The binder covers a surface of an archaeal prefoldin subunit beta where an exposed strand edge runs alongside two helices. In the starting design, an 81-residue minibinder, a short strand pairs with that edge, and two of the binder's helices touch the surface around it.

Target sequence: MEMDKETQMEIGKLQMIEQKLQSVIMQKQNFQSNMLEVENAIIELKNAETAYKIVGNIMISSTKDDLNAELKEKKELFEEKIKTLEKQENKLKEDSKVIREKLEKLSPKNE

Starting binder: SNFDDDDFIIPVSPDAVNSAEDRVRKLLRSGKASPKEEKILRKALKNLEKVRRMIEAGKLREAARLLFVVLKALREIEAAQ

All structures and outcomes here are computed rather than measured, with each sequence change judged by how a model rates the predicted interface. Each mutant is built on and compared with the best design so far, called the reference. Residues belong to the binder unless marked as the target's.

## Mutant 1

Ser13 rests against target Ala48, and Ala64 against target Tyr52. What does S13E/A64D do?

Prediction: Computed binding goes down sharply, and no reliable complex emerges. Burying a charge against the tyrosine ring could be costly, but the two replacements cannot be separated here.

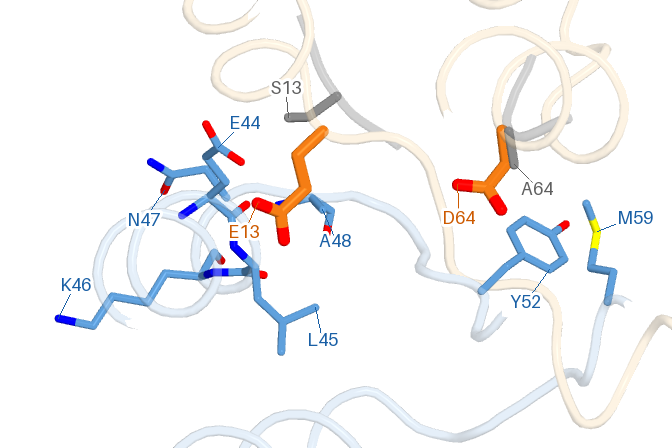
S13E/A64D overlaid on the reference pose near target Ala48 and Tyr52, with old side chains gray, new ones orange and target residues blue. These views use one predicted model apiece and draw its polar contacts as dashes; only those that persist from model to model count as bonds in the text.

## Mutant 2

What happens when A64E alone changes the helical alanine that touches target Tyr52?

Prediction: It is very harmful in the model, again leaving no dependable pose. This spot probably suits a small, nonpolar side chain, with little room or water for a carboxylate.

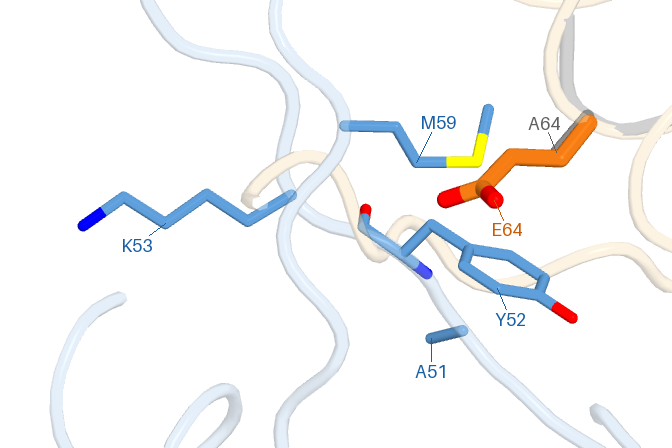
A64E overlaid on the reference pose, beside target Tyr52 and Met59.

## Mutant 3

Leu60, in the binder's third helix, lies against target Glu49 and Thr50. How does L60K fare?

Prediction: It is predicted to be harmless but no better, so the reference stays. Lysine keeps both contacts and adds a salt bridge to target Glu49. Such bridges often gain little at a surface, where water competes for both charges.

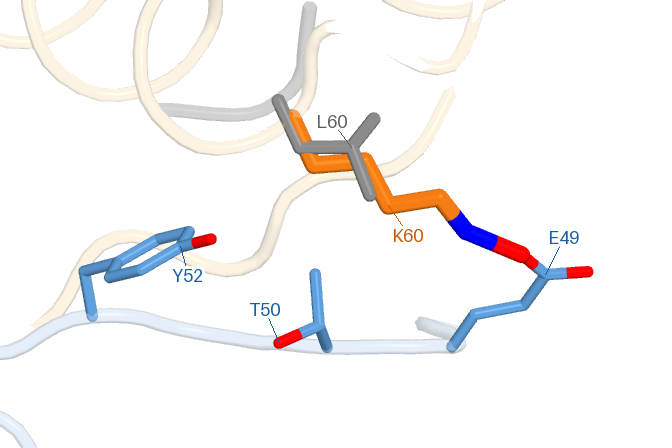
L60K with target Glu49, Thr50 and Tyr52.

## Mutant 4

Phe3, in the N-terminal loop, touches target Glu37, Val38, Lys74 and Phe78. What follows from adding a hydroxyl with F3Y?

Prediction: Computed binding is about unchanged, and the replacement is not kept. Tyr3 makes no consistent contact, which suggests that the original packing contributes little.

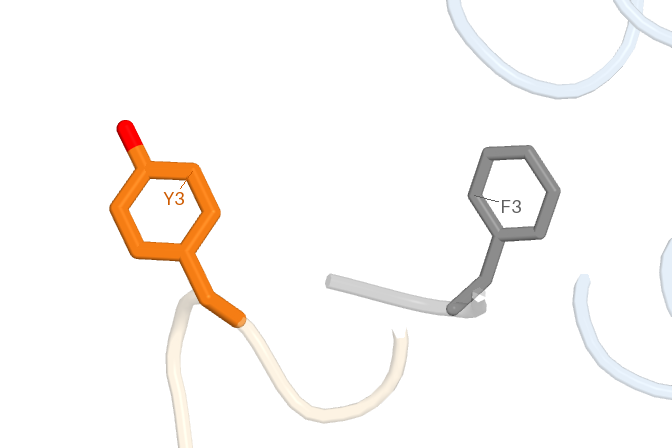
F3Y with the old binder overlaid on the new pose and no target residue near enough to draw.

## Mutant 5

Phe3 touches the target helices, and Asp7 sits near the like-charged target Glu70. Ile10 pairs with the backbone of target Tyr52 and touches target Ile54, while Leu60 meets target Glu49 and Thr50. What does F3Y/D7E/I10V/L60P do?

Prediction: Predicted affinity increases, and this becomes the reference. Glu7 remains near target Glu70 but forms salt bridges with target Lys53 and Lys74. Tyr3 contacts the target helices, Val10 keeps only the backbone bond, and Pro60 just grazes the surface. Glutamate's longer reach is a plausible cause, though it is not tested alone.

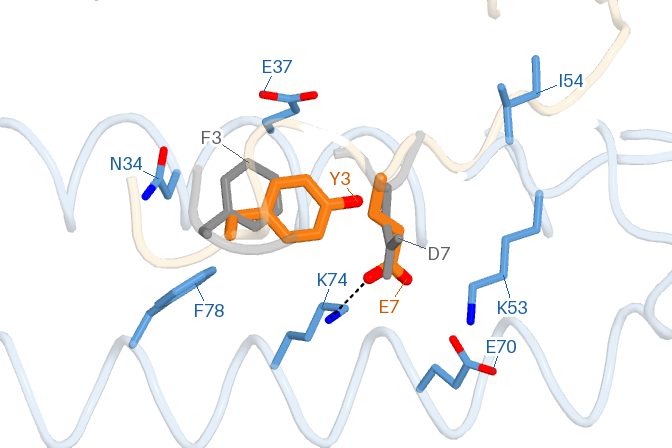
F3Y/D7E among target Asn34, Lys53, Glu70, Lys74 and Phe78.

## Mutant 6

Tyr3 lies on the target helices, Pro11 on target Glu44 and Leu45, and Ser13 on target Ala48. Arg75 forms a salt bridge with target Glu37. How does Y3M/P11L/S13D/R75K compare?

Prediction: Computed binding falls steeply, and the binder cannot be placed with confidence. Losing the compact, rigid proline at the strand's end may matter, but any of the four could contribute.

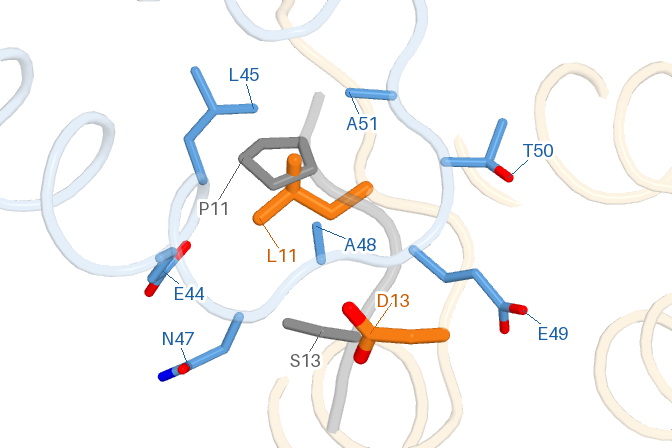
P11L/S13D near target Glu44, Leu45 and Ala48.

## Mutant 7

Phe8 makes a backbone hydrogen bond with target Ile54, while Glu78 has no lasting contact. What is the effect of F8M/E78I?

Prediction: The pair is predicted to be helpful and is carried forward. Met8 keeps the backbone bond, and Ile78 brushes target Ser33. Ile9 gains contacts with target Lys53 and Glu70, and Pro11 with target Ala41, although Phe68 loses target Asn57. The strand may sit more snugly, through either replacement or both.

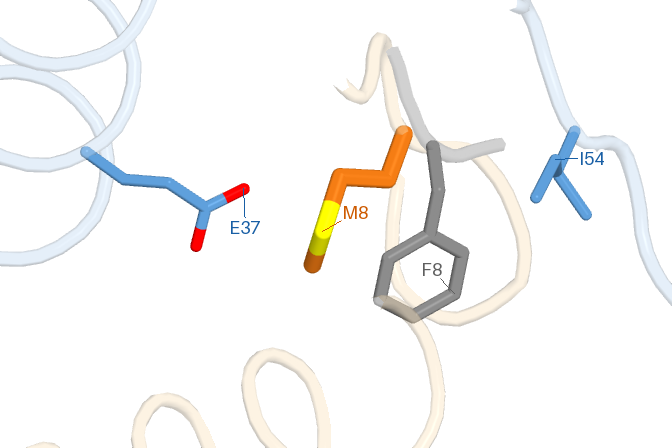
F8M beside target Glu37 and Ile54.

## Mutant 8

In this reference Tyr3 has no stable partner, and Glu7 bridges target Lys53 and Lys74. Ala16 touches target Glu44, to which Ser19 hydrogen-bonds. What does Y3L/E7V/A16H/S19D do?

Prediction: Predicted affinity decreases greatly, with no trustworthy pose. Valine cannot form the salt bridges, and Asp19 would put a negative charge beside target Glu44. Both are reasonable suspects, but neither is isolated.

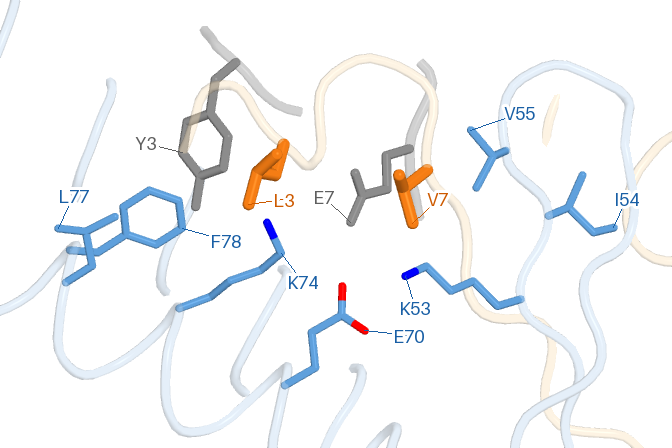
Y3L/E7V near target Lys53, Glu70, Lys74 and Phe78.

## Mutant 9

Asn2 makes no regular contact, Val10 pairs with target Tyr52, Ala16 rests on target Glu44, and Arg23 skims target Asn40 and Glu44. How does N2Q/V10F/A16H/R23N fare?

Prediction: The set is expected to be very harmful, and the model finds no convincing complex. Phe10 or His16 may crowd the interface. A16H also appears in the previous mutant, but never alone.

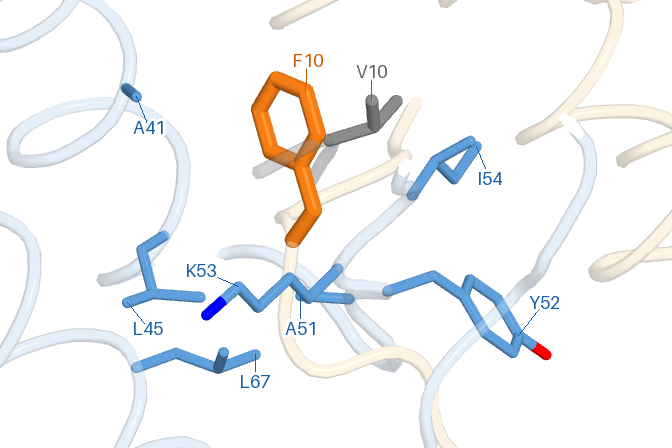
V10F overlaid on the reference pose, near target Tyr52, Lys53 and Ile54.

## Mutant 10

Asn2 has no steady partner, and Met8 pairs with target Ile54. Ser19 hydrogen-bonds to target Glu44, and Pro60 grazes target Thr50 and Tyr52. What comes of N2R/M8R/S19A/P60F?

Prediction: Computed binding goes far down. Yet Arg8 keeps the backbone bond and adds a salt bridge to target Glu37, and Phe60 lies against target Glu49, Thr50 and Tyr52. Arg2 stays unengaged. Ala19 loses the hydrogen bond, which may matter, but the contacts do not readily explain so large a drop.

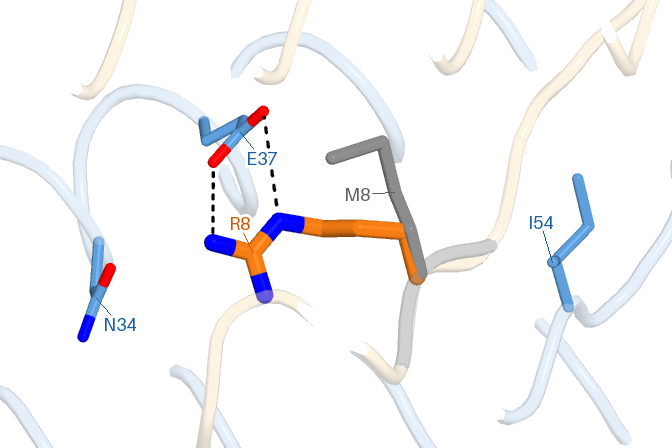
M8R with target Asn34, Glu37 and Ile54.

## Mutant 11

Asp15, in the binder's first helix, lightly touches target Glu44 and Asn47. What does D15H do?

Prediction: Predicted affinity increases, making this the reference. His15 lies against target Glu44 and hydrogen-bonds to it, while Arg75 gains packing with target Asn34 and Glu37. The likely benefit is that a hydrogen-bond donor replaces a negative charge next to a target carboxylate.

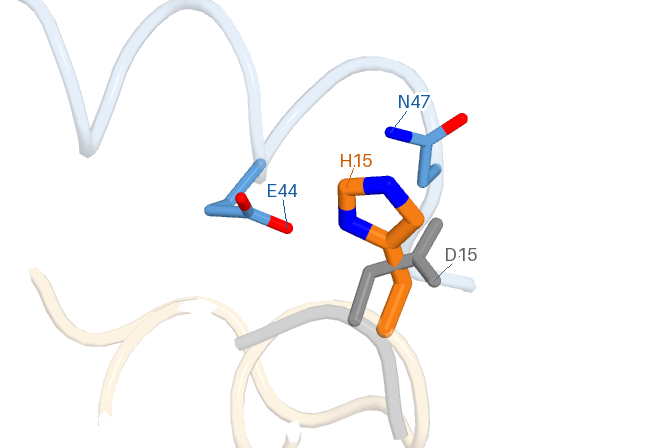
D15H beside target Glu44 and Asn47.

## Mutant 12

Val12, just past the strand, bonds to the backbone of target Thr50 and leans on target Tyr52. How does the similarly shaped threonine of V12T fare?

Prediction: It is predicted to be harmful. Thr12 keeps the backbone pairing and adds a hydrogen bond with target Thr50, but loses the tyrosine contact. Met8 and Arg75 also lose contacts. Nonpolar packing against the ring seems worth more than the extra bond.

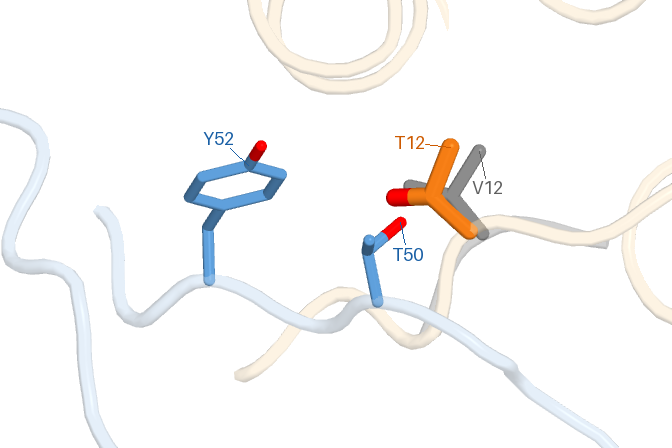
V12T with target Thr50 and Tyr52.

## Mutant 13

Glu7 bridges target Lys53 and Lys74, and Pro11 nestles against target Ala41, Glu44 and Leu45. Arg23 brushes target Asn40, and Ala64 meets target Tyr52. What does E7L/P11F/R23S/A64Q do?

Prediction: Computed binding drops heavily, leaving the pose uncertain. Leucine cannot form salt bridges, and larger residues at positions 11 and 64 may not fit. This agrees with earlier mutants without identifying a single cause.

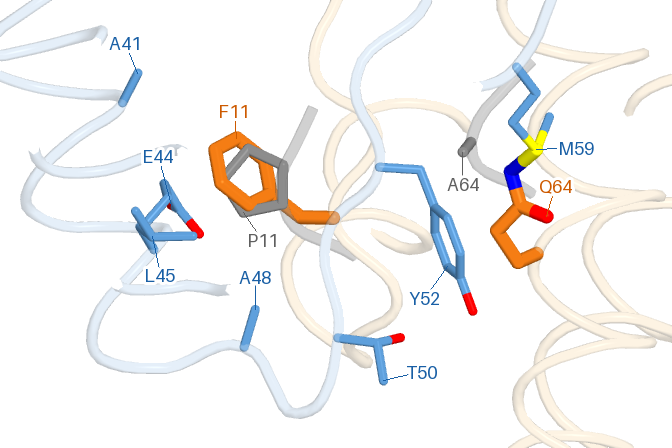
P11F/A64Q near target Ala41, Glu44, Leu45 and Tyr52.

## Mutant 14

Asp6 pairs with the backbone of target Gly56, and His15 bonds to and lies against target Glu44. Asn18 has no persistent contact, and Phe68 covers target Ile54. What about D6N/H15S/N18D/F68Y?

Prediction: Predicted affinity decreases. Asn6 and Tyr68 retain the old contacts, and Asp18 gains none. Ser15 still bonds to target Glu44 but no longer packs there, Ser19 loses its own bond to that residue, and Met8 and Arg75 lose contacts too. A looser hold on that target helix may contribute.

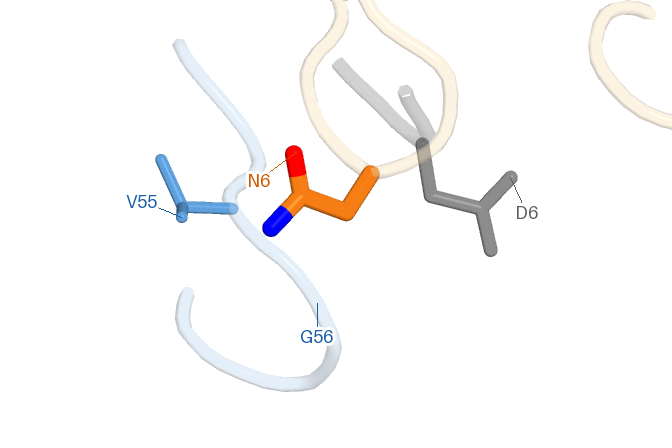
D6N beside target Val55 and Gly56.

## Mutant 15

What if only D6N/F68Y is made, changing the partners of target Gly56 and Ile54?

Prediction: Computed binding still goes down, so this pair costs something even with His15 intact. Both positions keep their contacts, but Glu7, Met8 and Pro11 lose packing with target Val55, Glu37 and Ala41, respectively. The strand may shift, though which replacement is responsible is unclear.

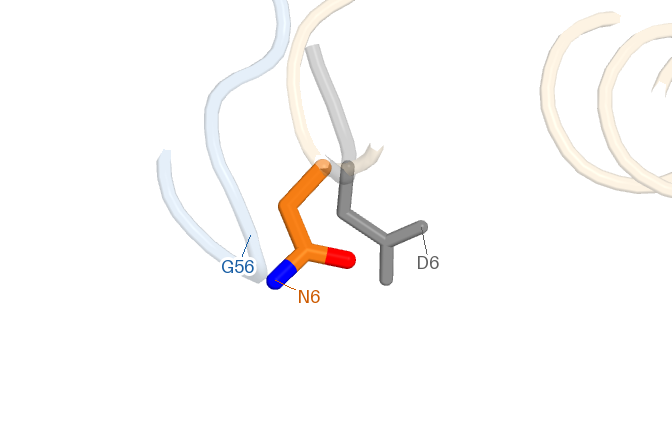
D6N next to target Gly56.

## Mutant 16

Asp4 and Gln81 lightly touch target Asn34 and Gln29, respectively, and Ser19 bonds to target Glu44. Arg75 lies along target Ser33 and Asn34 and forms a salt bridge with target Glu37. What does D4V/S19N/R75E/Q81H do?

Prediction: The combination is predicted to be strongly harmful. Glu75 keeps the packing but loses the salt bridge, and Asn19 loses the hydrogen bond. Val4 remains marginal and His81 has no stable contact. Charge reversal and the missing bond plausibly outweigh a new bridge from Arg23 to target Glu37.

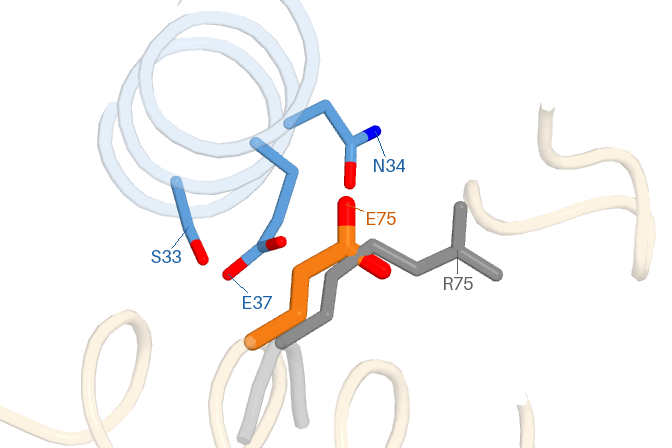
R75E with target Ser33, Asn34 and Glu37.

## The resulting design

The best design overall is mutant 11, which carries F3Y/D7E/F8M/I10V/D15H/L60P/E78I. Its modelled interface is confident, and its computed binding is far better than that of the starting design.

Final binder: SNYDDDEMIVPVSPHAVNSAEDRVRKLLRSGKASPKEEKILRKALKNLEKVRRMIEAGKPREAARLLFVVLKALREIIAAQ

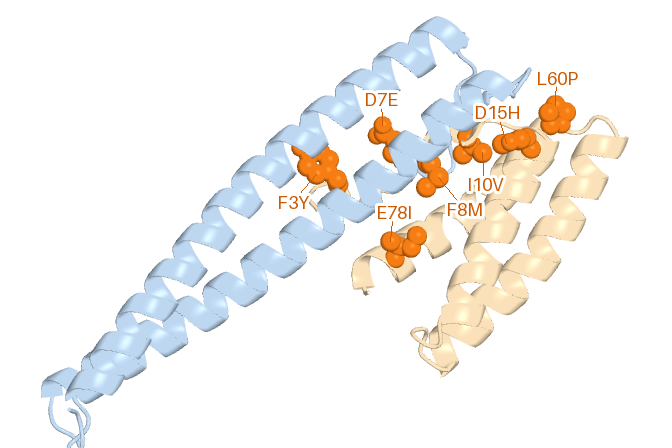
The final complex, with the target pale blue, the binder pale orange and side chains that differ from the start as orange spheres.

## What this target wants

The predictions favor a binder that pairs with the target's strand edge, with backbone hydrogen bonds from positions 6, 8, 10 and 12 to target Gly56, Ile54, Tyr52 and Thr50. Along this stretch, hydrophobic Ile9 meets target Leu67 and Leu71, compact Pro11 fits against target Ala41 and Leu45, and Glu7 reaches target Lys53 and Lys74. Phe68 covers target Ile54, while Arg61 and Arg65 lie against target Met59.

Single replacements give the clearest guidance. They favor nonpolar Val12 and small Ala64 against target Tyr52, and histidine over aspartate at position 15 beside target Glu44. Combined replacements suggest, less firmly, keeping a small hydrogen-bond donor at position 19 and arginine at 75 opposite target Glu37. Positions 3 and 60 tolerate some variation.

The predictions argue against an acid at position 64 or threonine at 12, and probably against extra bulk at 10, 11 and 16, a nonpolar residue at 7, or negative charges facing target Glu37 and Glu44. An added salt bridge or hydrogen bond does not by itself ensure higher predicted affinity.